Client: A leucine sits in a loop between helices of my target, a DUF6694 family lipoprotein from Pseudomonas, and my minibinder lies against both loop and helices.

The target: MKRMLLIGLVATLLAGCGDPRLDATTEATLQESTKKVAEKLSPEEKKQFAADLMFIALSNMDLRNKSADAMQQDINSSLNGKTAAELNTLANSIRLEKQKKQREQTLQKQYSAF

The starting binder: DEEEEEEEEVEEKIEVAKKRMIKLIRILKQIGVDEEVLEDLARFFERYLEEAAEELEEEERRRRRQ

This is the structural model for those sequences.
Amino acid sequence: MKRMLLIGLVATLLAGCGDPRLDATTEATLQESTKKVAEKLSPEEKKQFAADLMFIALSNMDLRNKSADAMQQDINSSLNGKTAAELNTLANSIRLEKQKKQREQTLQKQYSAF
Amino acid sequence: DEEEEEEEEVEEKIEVAKKRMIKLIRILKQIGVDEEVLEDLARFFERYLEEAAEELEEEERRRRRQ
Repeated sequence: MKRMLLIGLVATLLAGCGDPRLDATTEATLQESTKKVAEKLSPEEKKQFAADLMFIALSNMDLRNKSADAMQQDINSSLNGKTAAELNTLANSIRLEKQKKQREQTLQKQYSAF
Repeated sequence: DEEEEEEEEVEEKIEVAKKRMIKLIRILKQIGVDEEVLEDLARFFERYLEEAAEELEEEERRRRRQ
């Protein structure tokens, strides 16, 4: 089913412009581009997209090491230019990294300064 | 005075983080993300910020105490 849709006329039209991408240069462009990215998402894909978007934004909220301006810039940079699929890939890599760090901290708590 | 400046920076960062997340949640609501999903994300965000702020306060306490 997905392969047929990719080969069909709809895939041809989308290939001409590529998948919609987030434009996080301003709040207004982010709002408009998010609507365009979401137009092609199923309800389940919208849930995943929302979770990925919020997680990426949260991962850039380093209250210890970043200024308020740096947090805003890093959130925008992380989102800007990405499709929904690219956001999911990024969010998953960050999730795996956090899981690895949490496991390492638990295992190393007894034996080494962290 | 140094303590006051550090606390103001943390509160400023928290306010920026809150404003950004509220705007993202509004965008997600407008595109039709389920309200239950949005509530779960908002709770996670709140807890994340509370834990981060507590960690910064504890570190500041340790520095004073040595």

How do they fit together?

Consultant: Every structure and outcome here is a computational prediction, with no experimental measurement behind it. That leucine, target Leu63, meets both binder helices. They also cover a nonpolar stretch including target Ala50, Met54 and Leu58.

Client: All my swaps are in the binder. Round one is p.Lys13Asn, p.Tyr48Phe and p.Glu55Leu.

Consultant: It underperforms the start badly in silico, with no reliable pose. Binder Lys13 originally hydrogen-bonds to the backbone of target Leu63 and Lys66. Asparagine may be too short for that, though the other swaps could contribute.

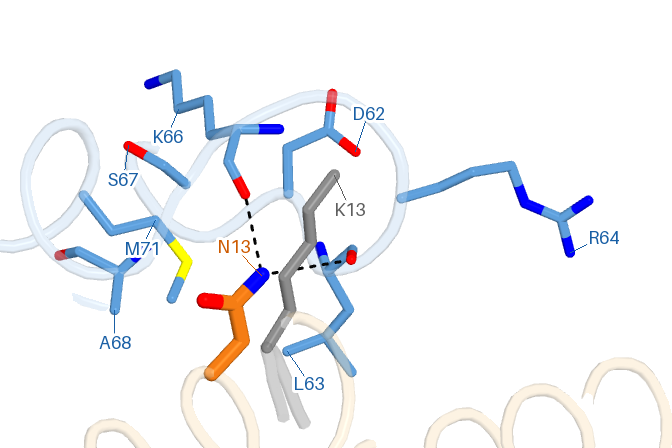
The p.Lys13Asn swap near target Leu63 and Lys66, with the old side chain gray, the new one orange and target residues blue. Each close-up shows one of several predicted models, with close polar atoms joined by dashes; the text goes by what most predictions agree on, which may be fewer bonds.

Client: What about p.Arg20Glu with p.Leu28Val?

Consultant: They roughly match the start in silico, so it remains the current lead. Binder position 20 trades its hydrogen bond with target Asn76 for one with Gln72. The smaller valine keeps target Ala50 and Met54 but loses Phe49 and Leu53, apparently tolerably.

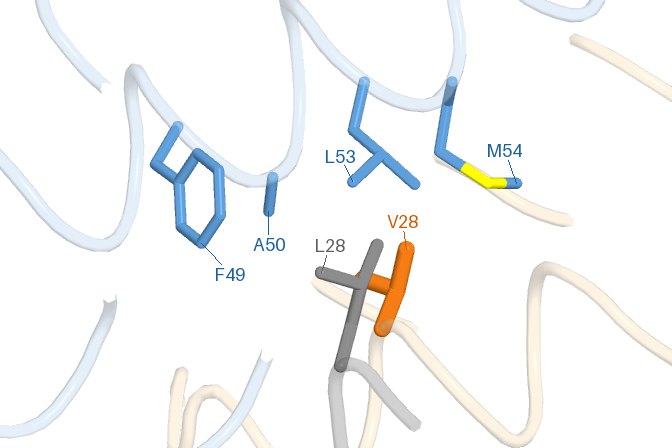
The p.Leu28Val swap with target Phe49, Ala50, Leu53 and Met54.

Client: And p.Lys13Asn with p.Val33Ala?

Consultant: In silico this underperforms by far, and no trustworthy complex emerges. Alanine offers less bulk where binder Val33 meets target Lys46 and Ala50, but suspicion falls on Asn13, shared with round one.

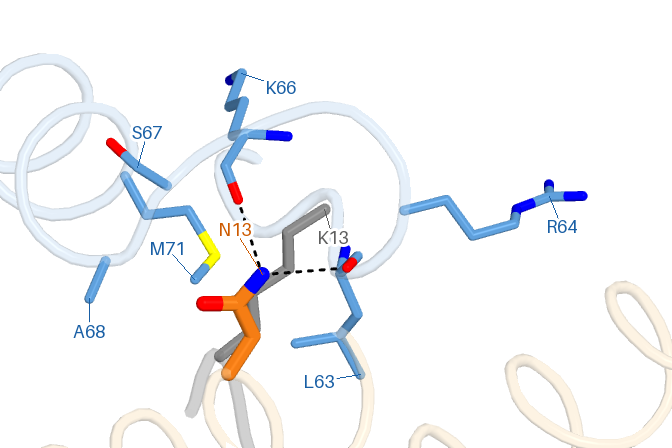
The p.Lys13Asn swap beside target Leu63, Lys66 and Met71.

Client: How do p.Val37Gln, p.Ala52Gln and p.Glu59Asp fare?

Consultant: Together they outperform the start in silico and become the current lead. Binder Gln37 adds a hydrogen bond to the backbone of target Lys47, and Gln52 bonds to that of target Met61 and Leu63. Binder Asp59 preserves the salt bridge with target Arg64. The amides plausibly help by reaching backbone groups that nonpolar side chains cannot satisfy.

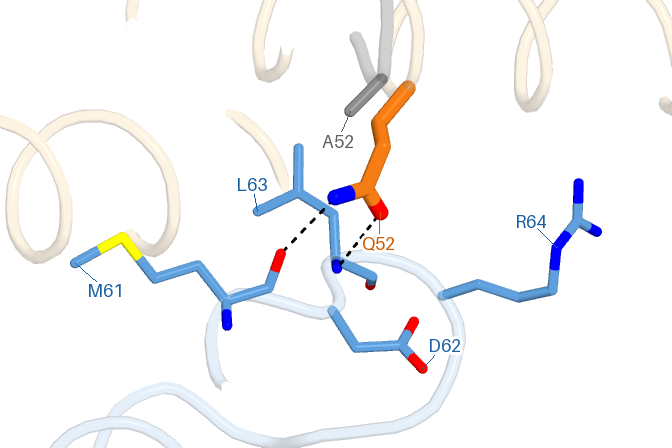
The p.Ala52Gln swap alongside target Met61 and Leu63.

Client: Next, p.Lys13Leu, p.Gln30Tyr and p.Glu51Arg.

Consultant: That set underperforms the current lead in silico. Leucine rests against target Ser67 and Ala68 but cannot make lysine's hydrogen bonds, a likely cost. Binder Tyr30 bonds to target Lys35 instead of Gln31, while position 51 has no lasting contact either way.

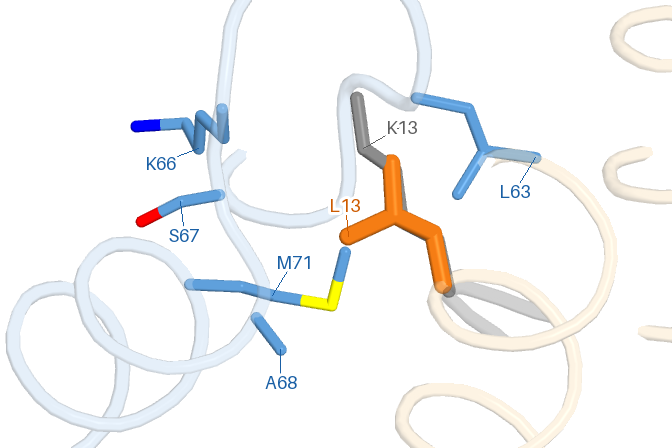
The p.Lys13Leu swap near target Lys66, Ser67 and Ala68.

Client: What do p.Tyr48Phe and p.Ala53Ser do?

Consultant: They come out about level in silico and are not kept. Binder Phe48 retains target Leu58 and adds Met61, but binder Phe45 loses Met61, perhaps cancelling the gain. Binder position 53 goes from grazing target Leu63 to no steady contact.

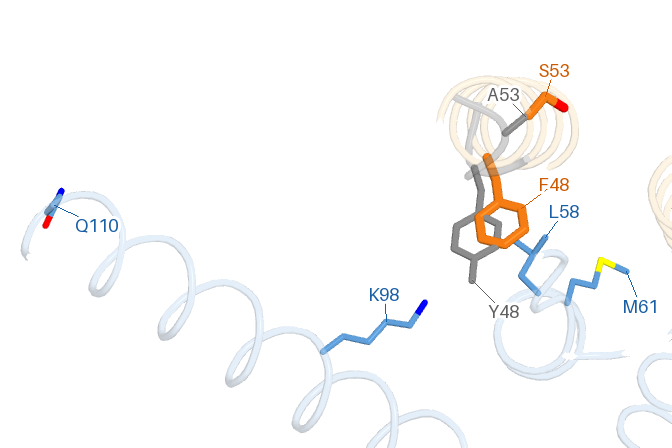
The p.Tyr48Phe and p.Ala53Ser swaps, with target Leu58 and Met61.

Client: Consider p.Arg20Met, p.Gln52Glu and p.Leu56Phe.

Consultant: The result underperforms in silico. Binder Glu52 loses the backbone hydrogen bonds and puts negative charge near target Asp62, which probably repels it. Binder Met20 also gives up the bond to target Asn76, and Phe56 loses target Leu63, so blame may be shared.

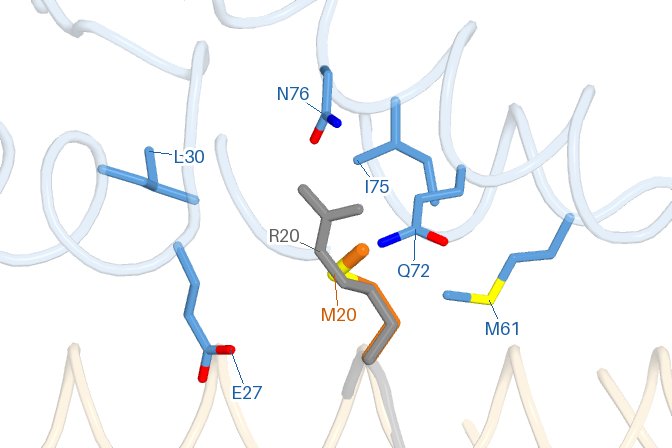
The p.Arg20Met swap among target Met61, Gln72, Ile75 and Asn76.

Client: How about p.Val10Phe, p.Ile14Ala and p.Met21His?

Consultant: This trio outperforms the current lead in silico and replaces it. Binder Phe10 reaches target Leu63, which valine did not, while Ala14 largely withdraws from it. Binder His21 keeps methionine's contact with target Met54. The ring may cover the loop's leucine better, but no swap is isolated.

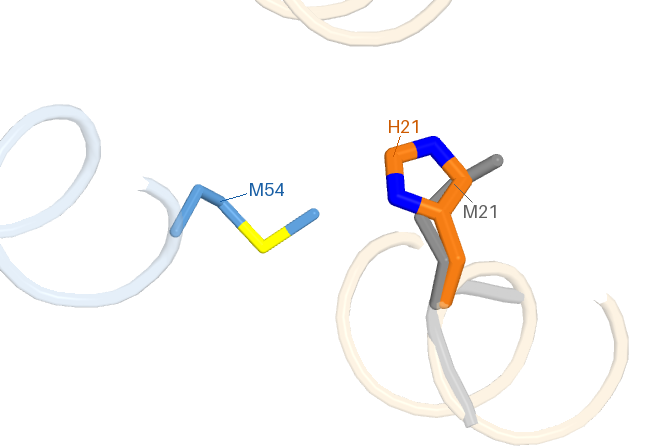
The p.Met21His swap next to target Met54.

Client: And p.Ile31Gly, p.Leu49Ala and p.Gln52Val?

Consultant: They underperform severely in silico, leaving the pose uncertain. Binder Ile31 nestles among target Thr34, Lys35, Ala38 and Phe49; glycine removes that side chain and tends to loosen helices. Valine cannot make Gln52's hydrogen bond to target Leu63, which binder Leu49 only brushes.

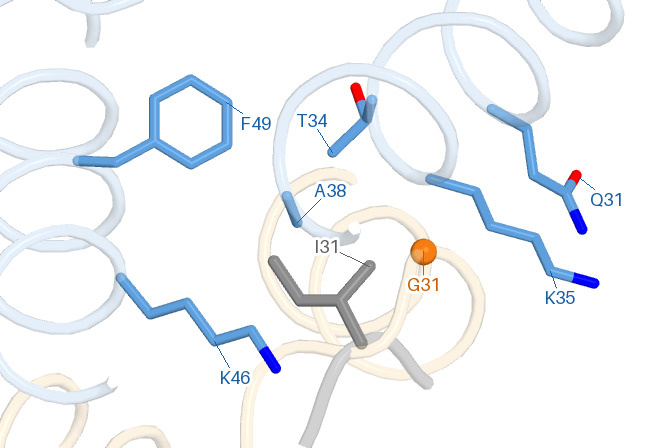
The p.Ile31Gly swap with target Thr34, Lys35, Ala38 and Phe49.

Client: What happens with p.Lys13Glu, p.Leu28Lys and p.Ile31Ser?

Consultant: The design heavily underperforms in silico, without a dependable pose. Glutamate cannot donate lysine's hydrogen bonds, Lys28 brings charge to the position facing target Ala50 and Leu53, and serine replaces isoleucine's nonpolar bulk. Any of these could be responsible.

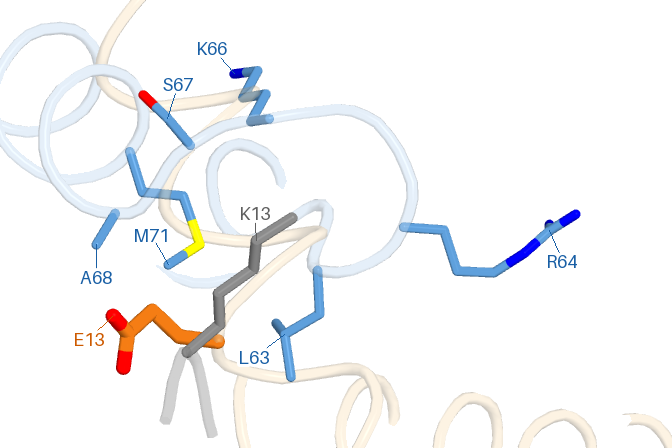
The p.Lys13Glu swap, overlaid on the earlier design's pose, near target Leu63 and Lys66.

Client: Now p.Gln37Trp and p.Leu49Ile.

Consultant: In silico, the pair underperforms by a wide margin. Tryptophan spreads over target Lys47, Ala50 and Ala51 but forfeits the backbone hydrogen bond, and binder Ile49 meets target Met61. Meanwhile binder Arg20 loses target Met61, Ile75 and Asn76, so added bulk may be shifting the fit.

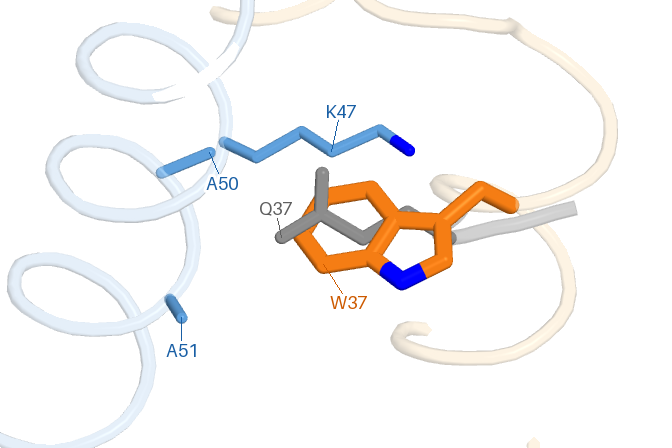
The p.Gln37Trp swap against target Lys47, Ala50 and Ala51.

Client: What of p.Tyr48Phe with p.Glu55Leu?

Consultant: They outperform in silico, giving a new current lead. Binder Phe48 keeps target Leu58 and Met61 while shedding a hydrogen bond to Met61's backbone. Binder Leu55 lies against target Arg64, as glutamate did, and may suit its nonpolar stem. The contacts don't clearly explain the gain. Both swaps were in round one, which further implicates Asn13, albeit in a different background.

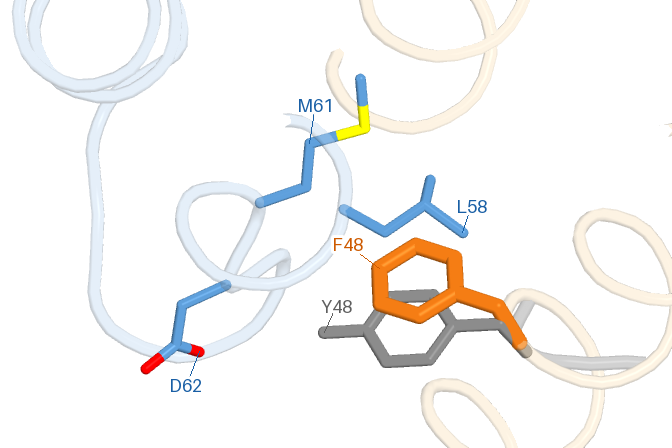
The p.Tyr48Phe swap by target Leu58 and Met61.

Client: And p.Gln30Asn plus p.Leu55Met?

Consultant: That is essentially a tie in silico, so the current lead stays. The shorter Asn30 loses its hydrogen bond to target Gln31, and methionine takes over leucine's contact with target Arg64. Both positions seem to allow some latitude.

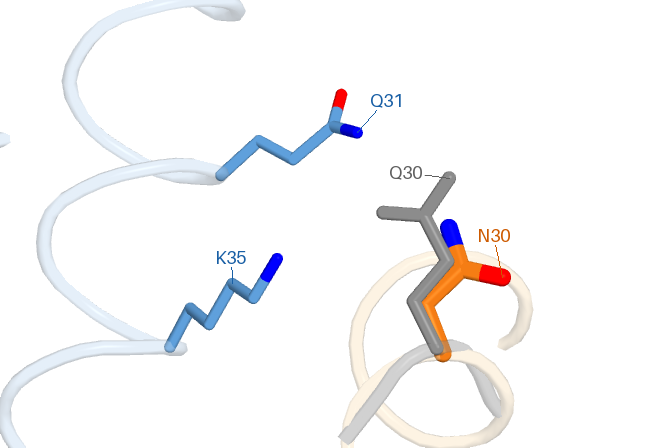
The p.Gln30Asn swap near target Gln31 and Lys35.

Client: How do p.Arg20Lys, p.Gln37Glu and p.Phe45Tyr compare?

Consultant: Although they look conservative, they underperform greatly in silico. Binder Lys20 keeps the hydrogen bond to target Asn76 but not Gln72. Glutamate lacks the amide donor and loses the bond to target Lys47's backbone. Binder Tyr45 still touches target Leu58, where a hydroxyl may be unwelcome.

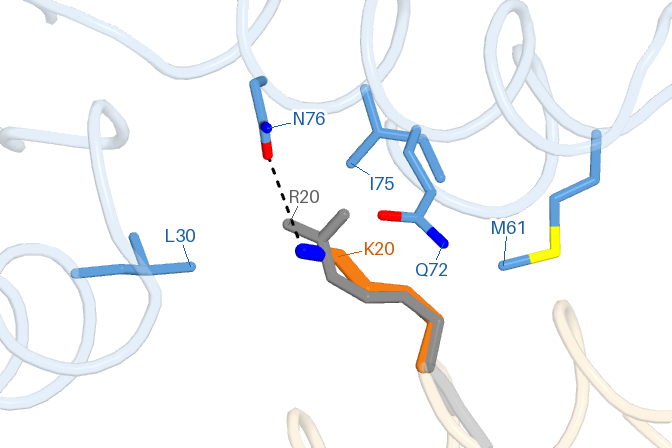
The p.Arg20Lys swap with target Gln72, Ile75 and Asn76.

Client: What about p.Gln37Asn, p.Phe44Leu and p.Phe45Leu?

Consultant: Here the design underperforms sharply in silico. Asparagine also loses the bond to target Lys47, presumably for lack of reach. Binder Leu44 loses target Phe55, and Leu45 scarcely reaches target Leu58, suggesting leucines underfill the space the rings occupy.

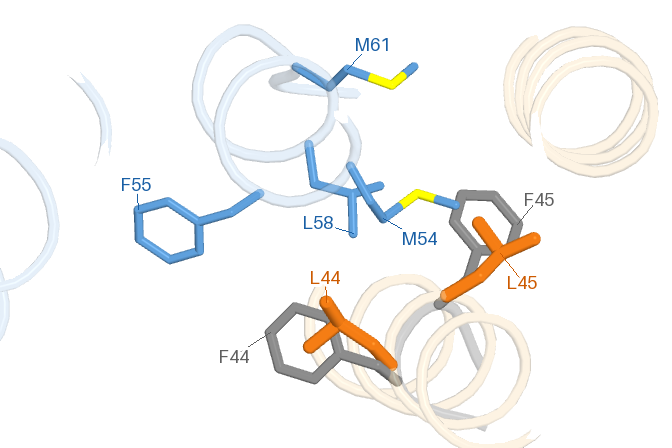
The p.Phe44Leu and p.Phe45Leu swaps beside target Phe55 and Leu58.

Client: And p.Leu41Glu with p.Phe45Leu?

Consultant: Against the current lead, they underperform in silico. Binder Glu41 still meets target Met54 but brings charge to a nonpolar surface, and Leu45 again hardly contacts target Leu58. Either could account for the decline.

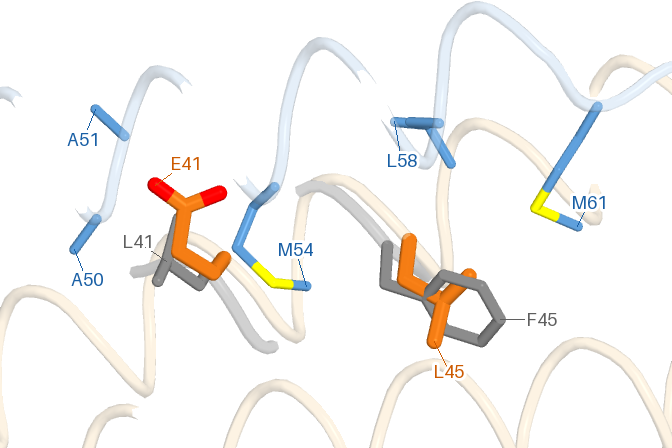
The p.Leu41Glu and p.Phe45Leu swaps near target Met54 and Leu58.

Client: Which design comes out best?

Consultant: The one from round twelve, which far outperforms the start in silico and has a confidently predicted interface. It carries p.Val10Phe, p.Ile14Ala, p.Met21His, p.Val37Gln, p.Tyr48Phe, p.Ala52Gln, p.Glu55Leu and p.Glu59Asp.

Its sequence: DEEEEEEEEFEEKAEVAKKRHIKLIRILKQIGVDEEQLEDLARFFERFLEEQAELLEEDERRRRRQ

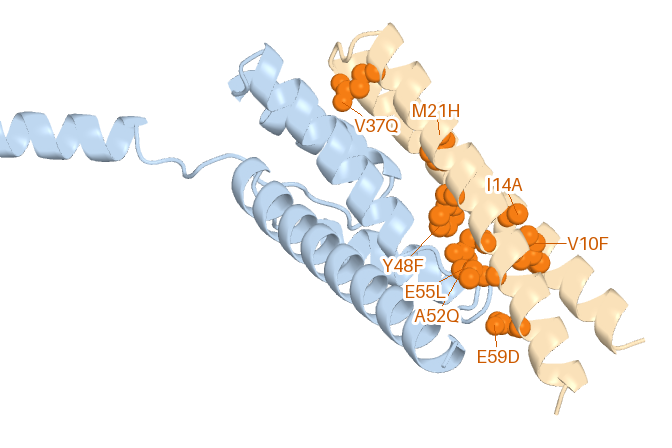
The whole final complex, with the target pale blue, the binder pale orange and side chains that differ from the start as orange spheres.

Client: So what does this target want from a binder?

Consultant: The predictions favor a nonpolar core flanked by long hydrogen-bond donors, though grouped swaps make each assignment an inference. Binder Lys13 and Gln52 reach the target loop's backbone around Leu63 and Lys66, and Gln37 reaches that of target Lys47. Binder Ile31 fills the space by target Phe49, Leu41 covers target Met54, and phenylalanines at 44, 45 and 48 surround target Leu58.

Around these, the favored design sets Phe10 on target Leu63, and Leu55 and Asp59 by target Arg64. Binder Arg20 bonds to target Gln72 and Asn76, although glutamate there was tolerated in one pairing.

The predictions argue against losing the donors at binder positions 13, 37 and 52, placing an acid beside target Asp62, shrinking Ile31 or the rings at 44 and 45, and putting charge at 28 or 41.